User: The target is a glycoside hydrolase from Bacteroidota.

Target sequence: MKQYLSFFVVLLLLTSCGSTKSTYKKPAANKTDRIVLQAQSFAGTPYKFGGITRKGMDCSGLVYIAFQREQIVLPRVSREMATKGKPLKRREVKKGDLVFFRTNKNSRRINHVGLVTKVKANEIFFIHASTSKGVITSSLTEKYWKDAFVQARRMI

Starting minibinder: MALNDLFQELLKQIERVAPDDDELYNIFDRAFALQSKIIQSGNASPEEIEELRRLIRQVIEKIIEAQ

Computed backbone of the complex, before any changes:
């Protein structure tokens, strides 16, 4: 009766000690860090309208799946995402916040979203699925993104 | 035409003929969200399928009317 418990404990300790970590990463301290790391793991994924997988993602699909992995269900569409959470002034933006854009000159509507990965010297970096380059990190200091920027929001 | 291709084309048409029609975008967004839910779950009730068809029909009709 106790014999299998003894083997089980020893086996668990051996697997913990002897486990090979081909891609070990420090455990993320909080939910925000885990969400950002999840989004970054999709870097290089090609753009695909309606996509949420490594075969292709759209802008809101990337954000949607990253938050869903932490049991936070966001709206699927960037326009609806932009109505949720706490609106932020630009100076309040930090890692894990969402940044929303209007990239279509024929419309005043939000049509693009990114997830803030880092703020350094007041420069905001965000990961997003771009139509031309797939999942990449960009900066709000880039003229295109600065001019397209509409608002920022905190979801957690 | 795959369903995602249909939605991408519908969005292109909305942006071309009715870029400021809030109601049309809301109907489109509901249809797209429902389709995304169905694909992700791998399951659709008869009610969900009928609702999706109804919403897509409404989007198409409003696009045609706006042309």
């Amino acid at each position: 009766m106790k014999q299998y418990l003894s083997f089980f404990v020893v086996l668990l300790l051996l697997t913990s000690c002897g486990s090979t970590k081909s891609t070990y990463k420090k455990p993320a301290a909080n939910k925000t860090d885990r969400i950002v790391l999840q989004a970054q793991s999709f870097a290089g994924t090609p753009y695909k309208f309606g996509g949420i997988t490594r075969k292709g993602m759209d802008c809101s699909g990337l954000v949607y799946i990253a938050f869903q992995r932490e049991q936070i269900v966001l709206p699927r569409v960037s326009r609806e995402m932009a109505t949720k959470g706490k609106p932020l002034k630009r100076r309040e933006v930090k890692k894990g916040d969402l940044v929303f854009f209007r990239t279509n000159k024929n419309s005043r509507r939000i049509n693009h979203v990114g997830l803030v990965t880092k703020v350094k010297a007041n420069e905001i970096f965000f990961i997003h699925a771009s139509t031309s380059k797939g999942v990449i990190t960009s900066s709000l200091t880039e003229k295109y993104w600065k001019d397209a920027f509409v608002q920022a929001r905190r979801m957690i | 035409m795959a369903l995602n291709d249909l939605f991408q084309e519908l969005l292109k048409q909305i942006e071309r003929v009715a870029p400021d029609d809030d109601e049309l975008y809301n109907i489109f967004d509901r249809a797209f969200a429902l389709q995304s839910k169905i694909i992700q779950s791998g399951n659709a009730s008869p009610e969900e399928i009928e609702e999706l068809r109804r919403l897509i029909r409404q989007v198409i009709e409003k696009i045609i009317e706006a042309q």

Reply: All structures and effects on binding here are model predictions, with no assay behind them.

User: Up, down or flat: predicted binding after the binder substitution Gln40Phe?

Reply: Down. Gln40, in helix 2, packs against target Ile52 and hydrogen-bonds to Tyr64 and Gln68. Phenylalanine cannot make those bonds, which may be why the variant has no reliable pose. The starting design remains the parent, the best so far.

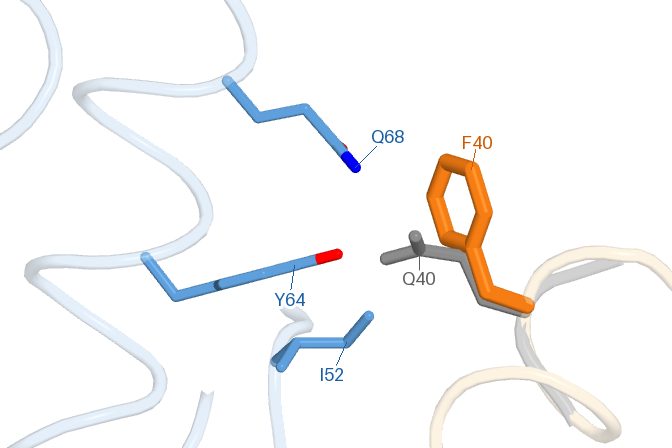
Gln40Phe laid onto the parent's pose near Ile52, Tyr64 and Gln68, with the old side chain gray, the new one orange and target residues blue. These views use one predicted model apiece and draw its polar contacts as dashes; only those that persist from model to model count as bonds in the text.

User: Briefly: Ser36Glu and predicted binding?

Reply: It impairs it greatly. Ser36, in helix 2, rests against target Arg76. Glutamate might seem a natural partner for arginine, but no convincing pose emerges. Perhaps the site, also near Ile52, accommodates a charge poorly.

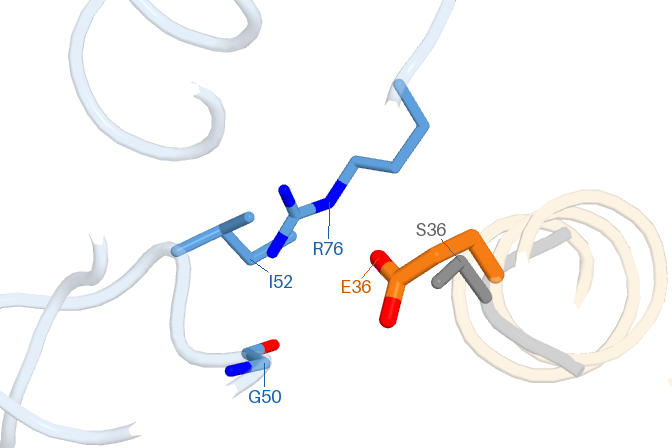
Ser36Glu laid onto the parent's pose near target Gly50, Ile52 and Arg76.

User: Is the Ser45Thr variant predicted to bind more strongly than the parent?

Reply: No, about equally. Neither side chain at this loop position keeps contact with the target, so the parent stays.

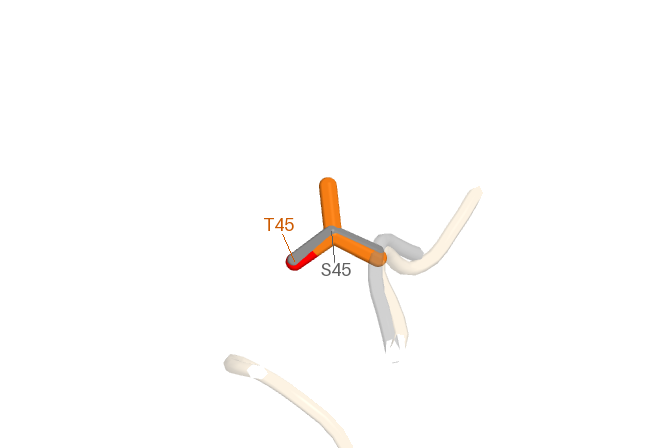
Ser45Thr, with no target residue close enough to draw.

User: Does Leu10Met lose or gain predicted affinity?

Reply: Neither, and it is set aside. It swaps hydrophobic residues in helix 1, and neither engages the target steadily.

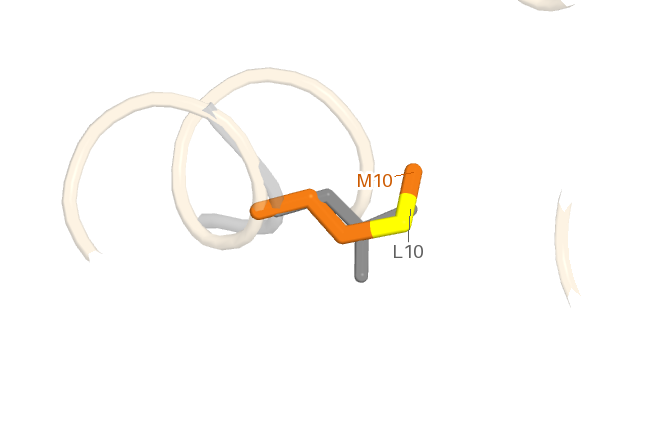
Leu10Met, with no target residue in range.

User: Classify Gln8Glu with Phe32Val as affinity-enhancing, affinity-reducing or neutral.

Reply: Affinity-enhancing in the prediction, and this becomes the parent. Position 8, in helix 1, still packs against target Phe49. In helix 2, Phe32 touched target Phe49, Gly50, Arg76 and Val77, while valine retains only Val77. Binder Asn4, Phe28 and Asp29 gain packing against target Lys48, Phe49 and Arg79, respectively. The smaller residue may let the helices settle differently, but neither substitution can be credited alone.

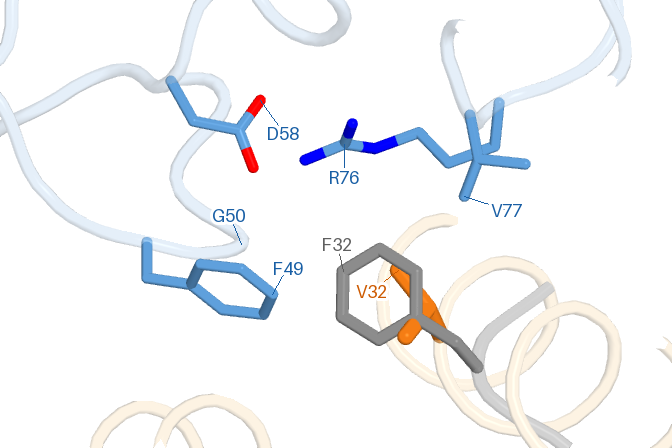
Phe32Val near target Phe49, Gly50, Arg76 and Val77.

User: Is predicted binding up, down or flat after Tyr25His?

Reply: Sharply down. Tyr25, in helix 2, lies against target Arg79 and Arg109, and histidine leaves the pose uncertain. Tyrosine's larger, electron-rich ring probably suits arginine's flat, charged end better.

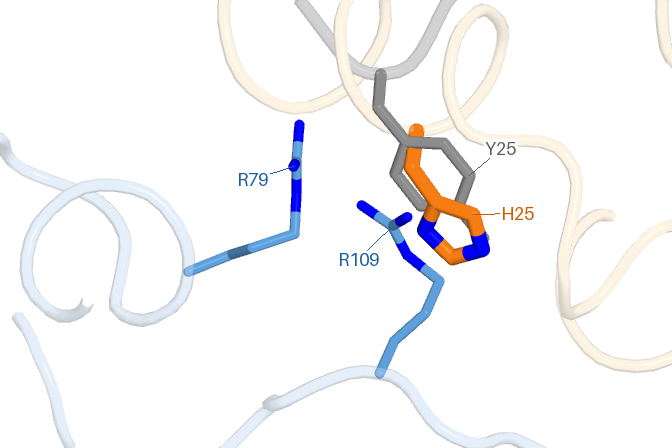
Tyr25His beside target Arg79 and Arg109.

User: Briefly, what do Asp29Trp and Val32Tyr together do to predicted binding?

Reply: They impair it severely, leaving no dependable pose. Asp29, in helix 2, forms a salt bridge with target Arg79, despite nearby Glu80, and like Val32 touches Val77. Losing the bridge or crowding the site with rings could be responsible.

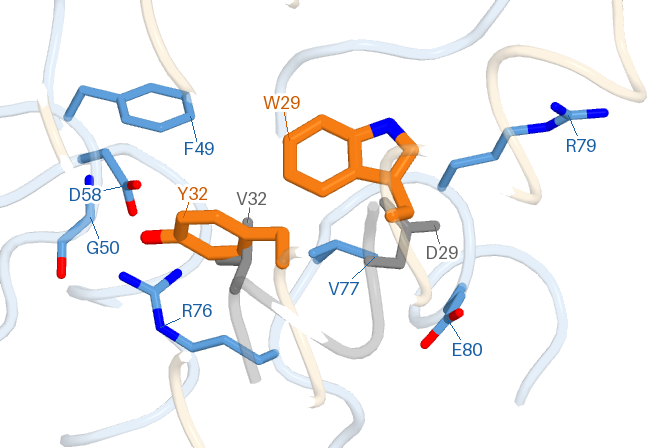
Asp29Trp and Val32Tyr near target Phe49, Val77, Arg79 and Glu80.

User: Is Phe7Leu a stronger predicted binder than the parent?

Reply: Yes, stronger, so it is the new parent. Both residues at this helix 1 position meet target Phe49, and binder Asp29 loses its packing against Arg79. Leucine may fit the ring better, though the contacts show no clear reason.

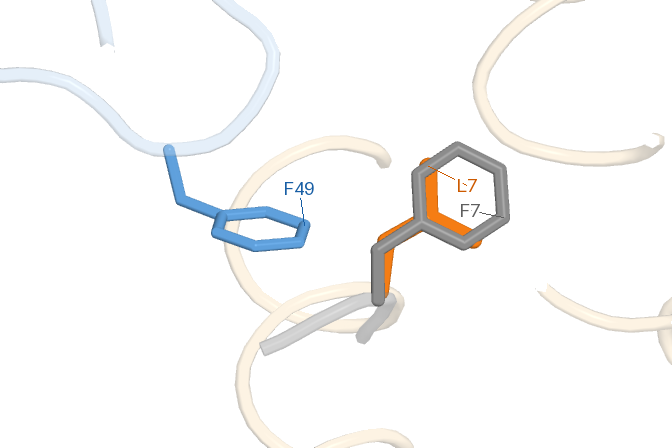
Phe7Leu beside target Phe49.

User: On this parent, does Tyr25His lose or gain affinity?

Reply: It loses a great deal of predicted affinity. Histidine keeps target Arg109 but gives up Arg79. Binder Asn26 now hydrogen-bonds to Arg79 and Pro19 reaches target Ser107, apparently without compensating.

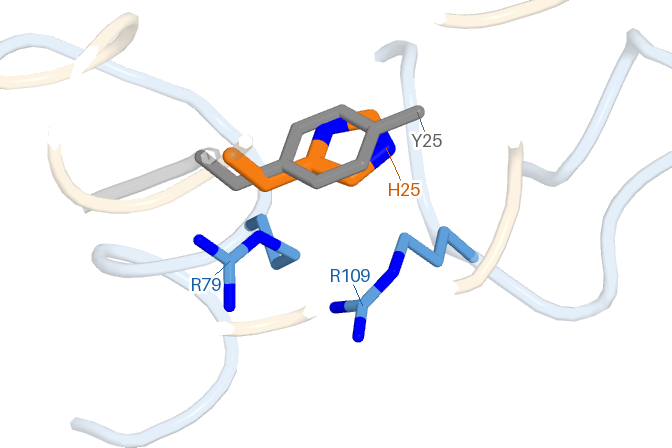
Tyr25His with target Arg79 and Arg109.

User: Classify Asp21Gln: enhancing, reducing or neutral?

Reply: Affinity-reducing, as modelled. Either residue at this loop position only grazes target Arg109, so the contacts don't explain it. Removing a negative charge near an arginine-rich loop might matter.

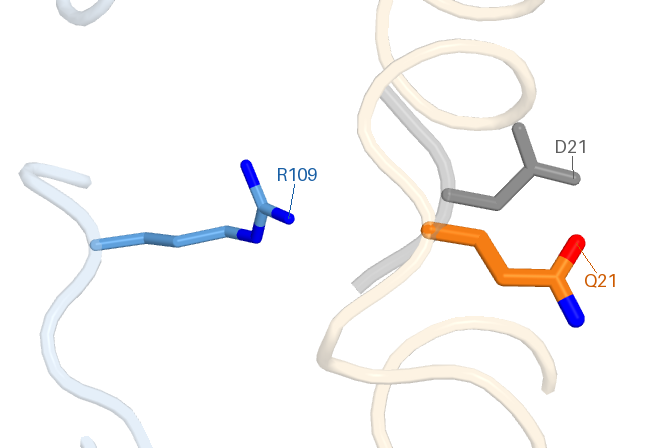
Asp21Gln near target Arg109.

User: Predicted binding after Ser36Phe: up, down or flat?

Reply: Up, and the variant becomes the parent. Serine here touched target Ile52 and Arg76 and hydrogen-bonded to the latter. Phenylalanine trades that bond for packing against Tyr64 as well, plausibly filling a patch that prefers a nonpolar ring to glutamate's charge.

Elsewhere, binder Pro19 gains contact with target Asn106 and Ser107, including a backbone hydrogen bond to Ser107. Binder Asn4 loses its packing with Lys48 and its hydrogen bond to the Phe49 backbone, and Leu11 leaves Phe49.

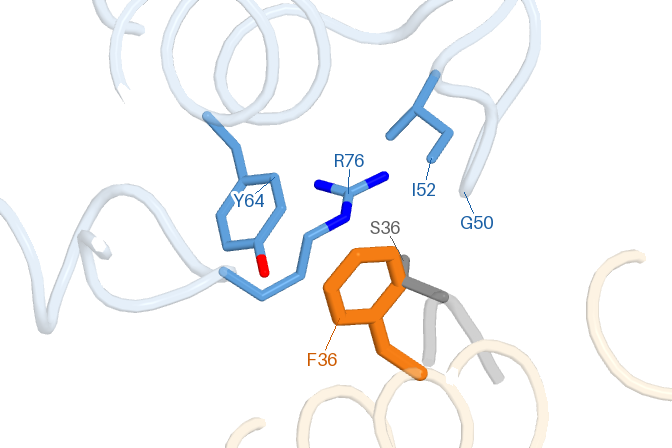
Ser36Phe among target Ile52, Tyr64 and Arg76.

User: Briefly: Phe28His plus Ala33Val, and predicted binding?

Reply: No real effect, so the parent stays. In helix 2, Phe28 skims target Phe49 and Arg79, and histidine skims only Phe49. Val33 packs against target Val77, which alanine hardly reached, and binder Val32 picks up Phe49. The substitutions may each be neutral or may cancel.

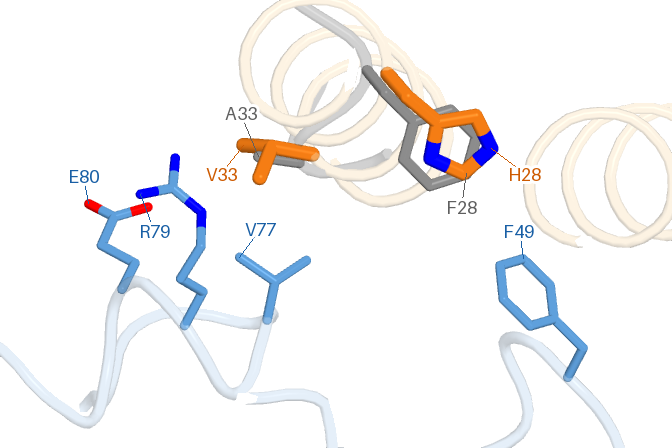
Phe28His and Ala33Val near target Phe49, Val77 and Arg79.

User: With Phe36 present, is Tyr25His predicted to be stronger than the parent?

Reply: No, weaker. Histidine again holds target Arg109 without Arg79, suggesting that spanning both takes tyrosine's reach.

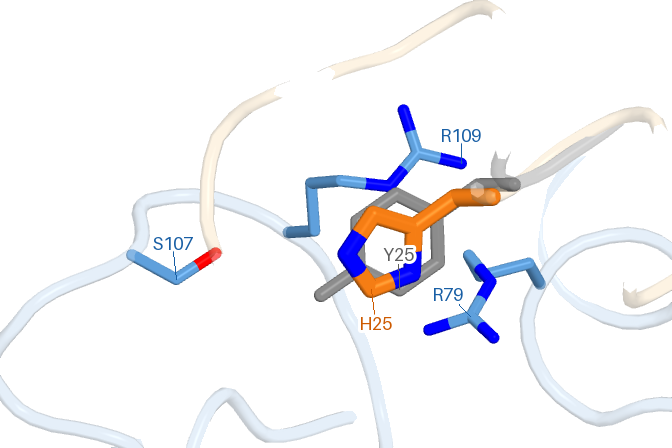
Tyr25His near target Arg79, Ser107 and Arg109.

User: Does Asn26Asp gain or lose predicted affinity?

Reply: Neither, and it is not kept. Asn26, in helix 2, brushes target Arg109, while aspartate makes no lasting contact. An acid near an arginine does not guarantee a salt bridge.

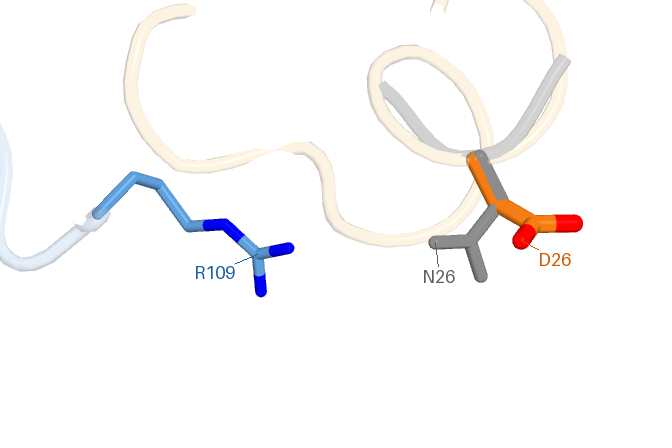
Asn26Asp near target Arg109.

User: How does the prediction classify Tyr25Arg?

Reply: Strongly affinity-reducing, with no trustworthy pose. A positive charge replaces the ring that lay against target Arg79 and Arg109, so repulsion probably compounds the lost packing.

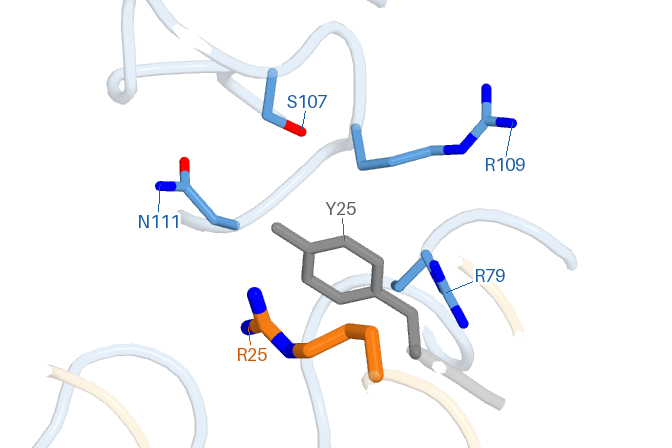
Tyr25Arg near target Arg79, Ser107, Arg109 and Asn111.

User: Up, down or flat for predicted binding with Asn4Met?

Reply: Down. In helix 1, methionine packs against target Phe49 and Gly50, which asparagine scarcely touched. Binder Leu11 regains Phe49, but Leu7 loses it. The new packing may displace a more useful contact.

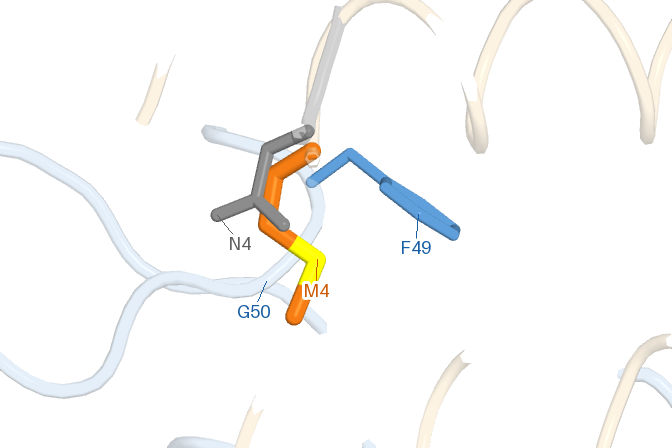
Asn4Met near target Phe49 and Gly50, with the parent laid onto the variant's pose.

User: Briefly: Leu7Val and predicted binding?

Reply: It impairs it. Valine still touches target Phe49, and binder Asn4 regains its hydrogen bond to that residue's backbone. With phenylalanine also less favored, leucine's intermediate size may fit best; valine is also a poorer helix former.

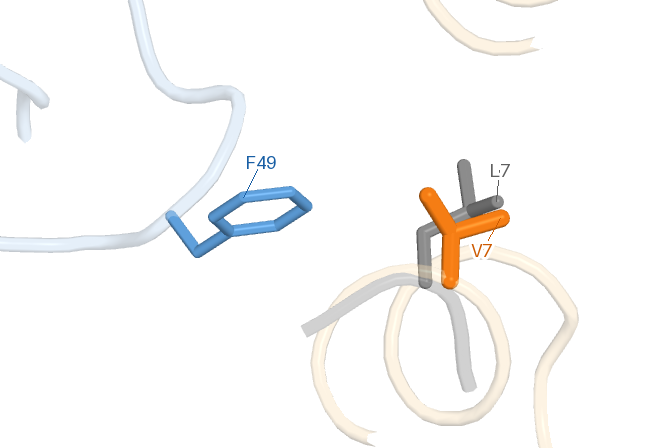
Leu7Val beside target Phe49.

User: Is Phe36Trp expected to bind more strongly than the parent?

Reply: No, more weakly. Tryptophan keeps target Ile52, Tyr64 and Arg76 and even adds a hydrogen bond to Tyr64. The contacts don't account for the loss, though the larger ring may fit less comfortably.

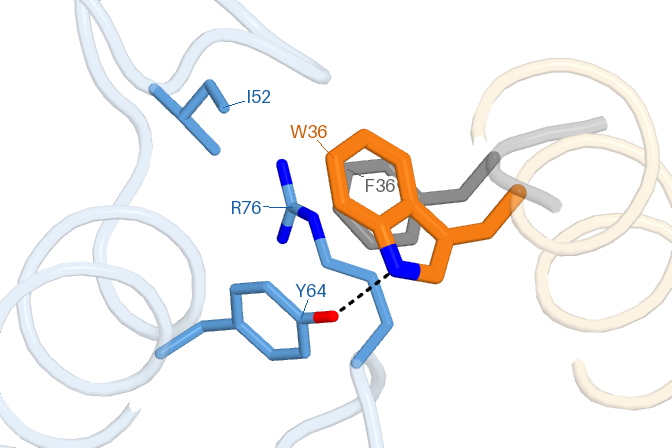
Phe36Trp among target Ile52, Tyr64 and Arg76.

User: Which design is best overall?

Reply: The one carrying Phe7Leu, Gln8Glu, Phe32Val and Ser36Phe. It is predicted to bind far better than the start, with a confidently modelled interface.

Final sequence: MALNDLLEELLKQIERVAPDDDELYNIFDRAVALQFKIIQSGNASPEEIEELRRLIRQVIEKIIEAQ

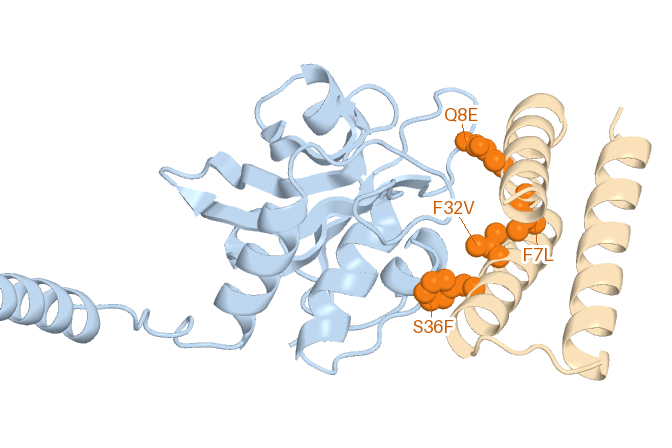
The final complex, with the target pale blue, the binder pale orange and side chains that differ from the start as orange spheres.

User: What does this target want from a binder?

Reply: The predictions favor well-sized hydrophobic residues alongside partners for the target's arginines. Binder Leu7 and Glu8 meet target Phe49, Val32 meets Val77, and Phe36 covers Ile52, Tyr64 and Arg76. Glu8 and Val32 are supported only as a pair.

Binder Tyr25 spans target Arg79 and Arg109, and neither histidine nor arginine replaces it well. Binder Asp20, Asp22 and Asp29 form salt bridges with target Arg108, Arg109 and Arg79, while Pro19 rests on Asn106 and Ser107.

The predictions also favor keeping Asp21 and Gln40. They argue against glutamate or tryptophan at binder position 36, phenylalanine or valine at 7, methionine at 4, and large rings at 29 and 32 together. Fit seems to matter more than extra contacts.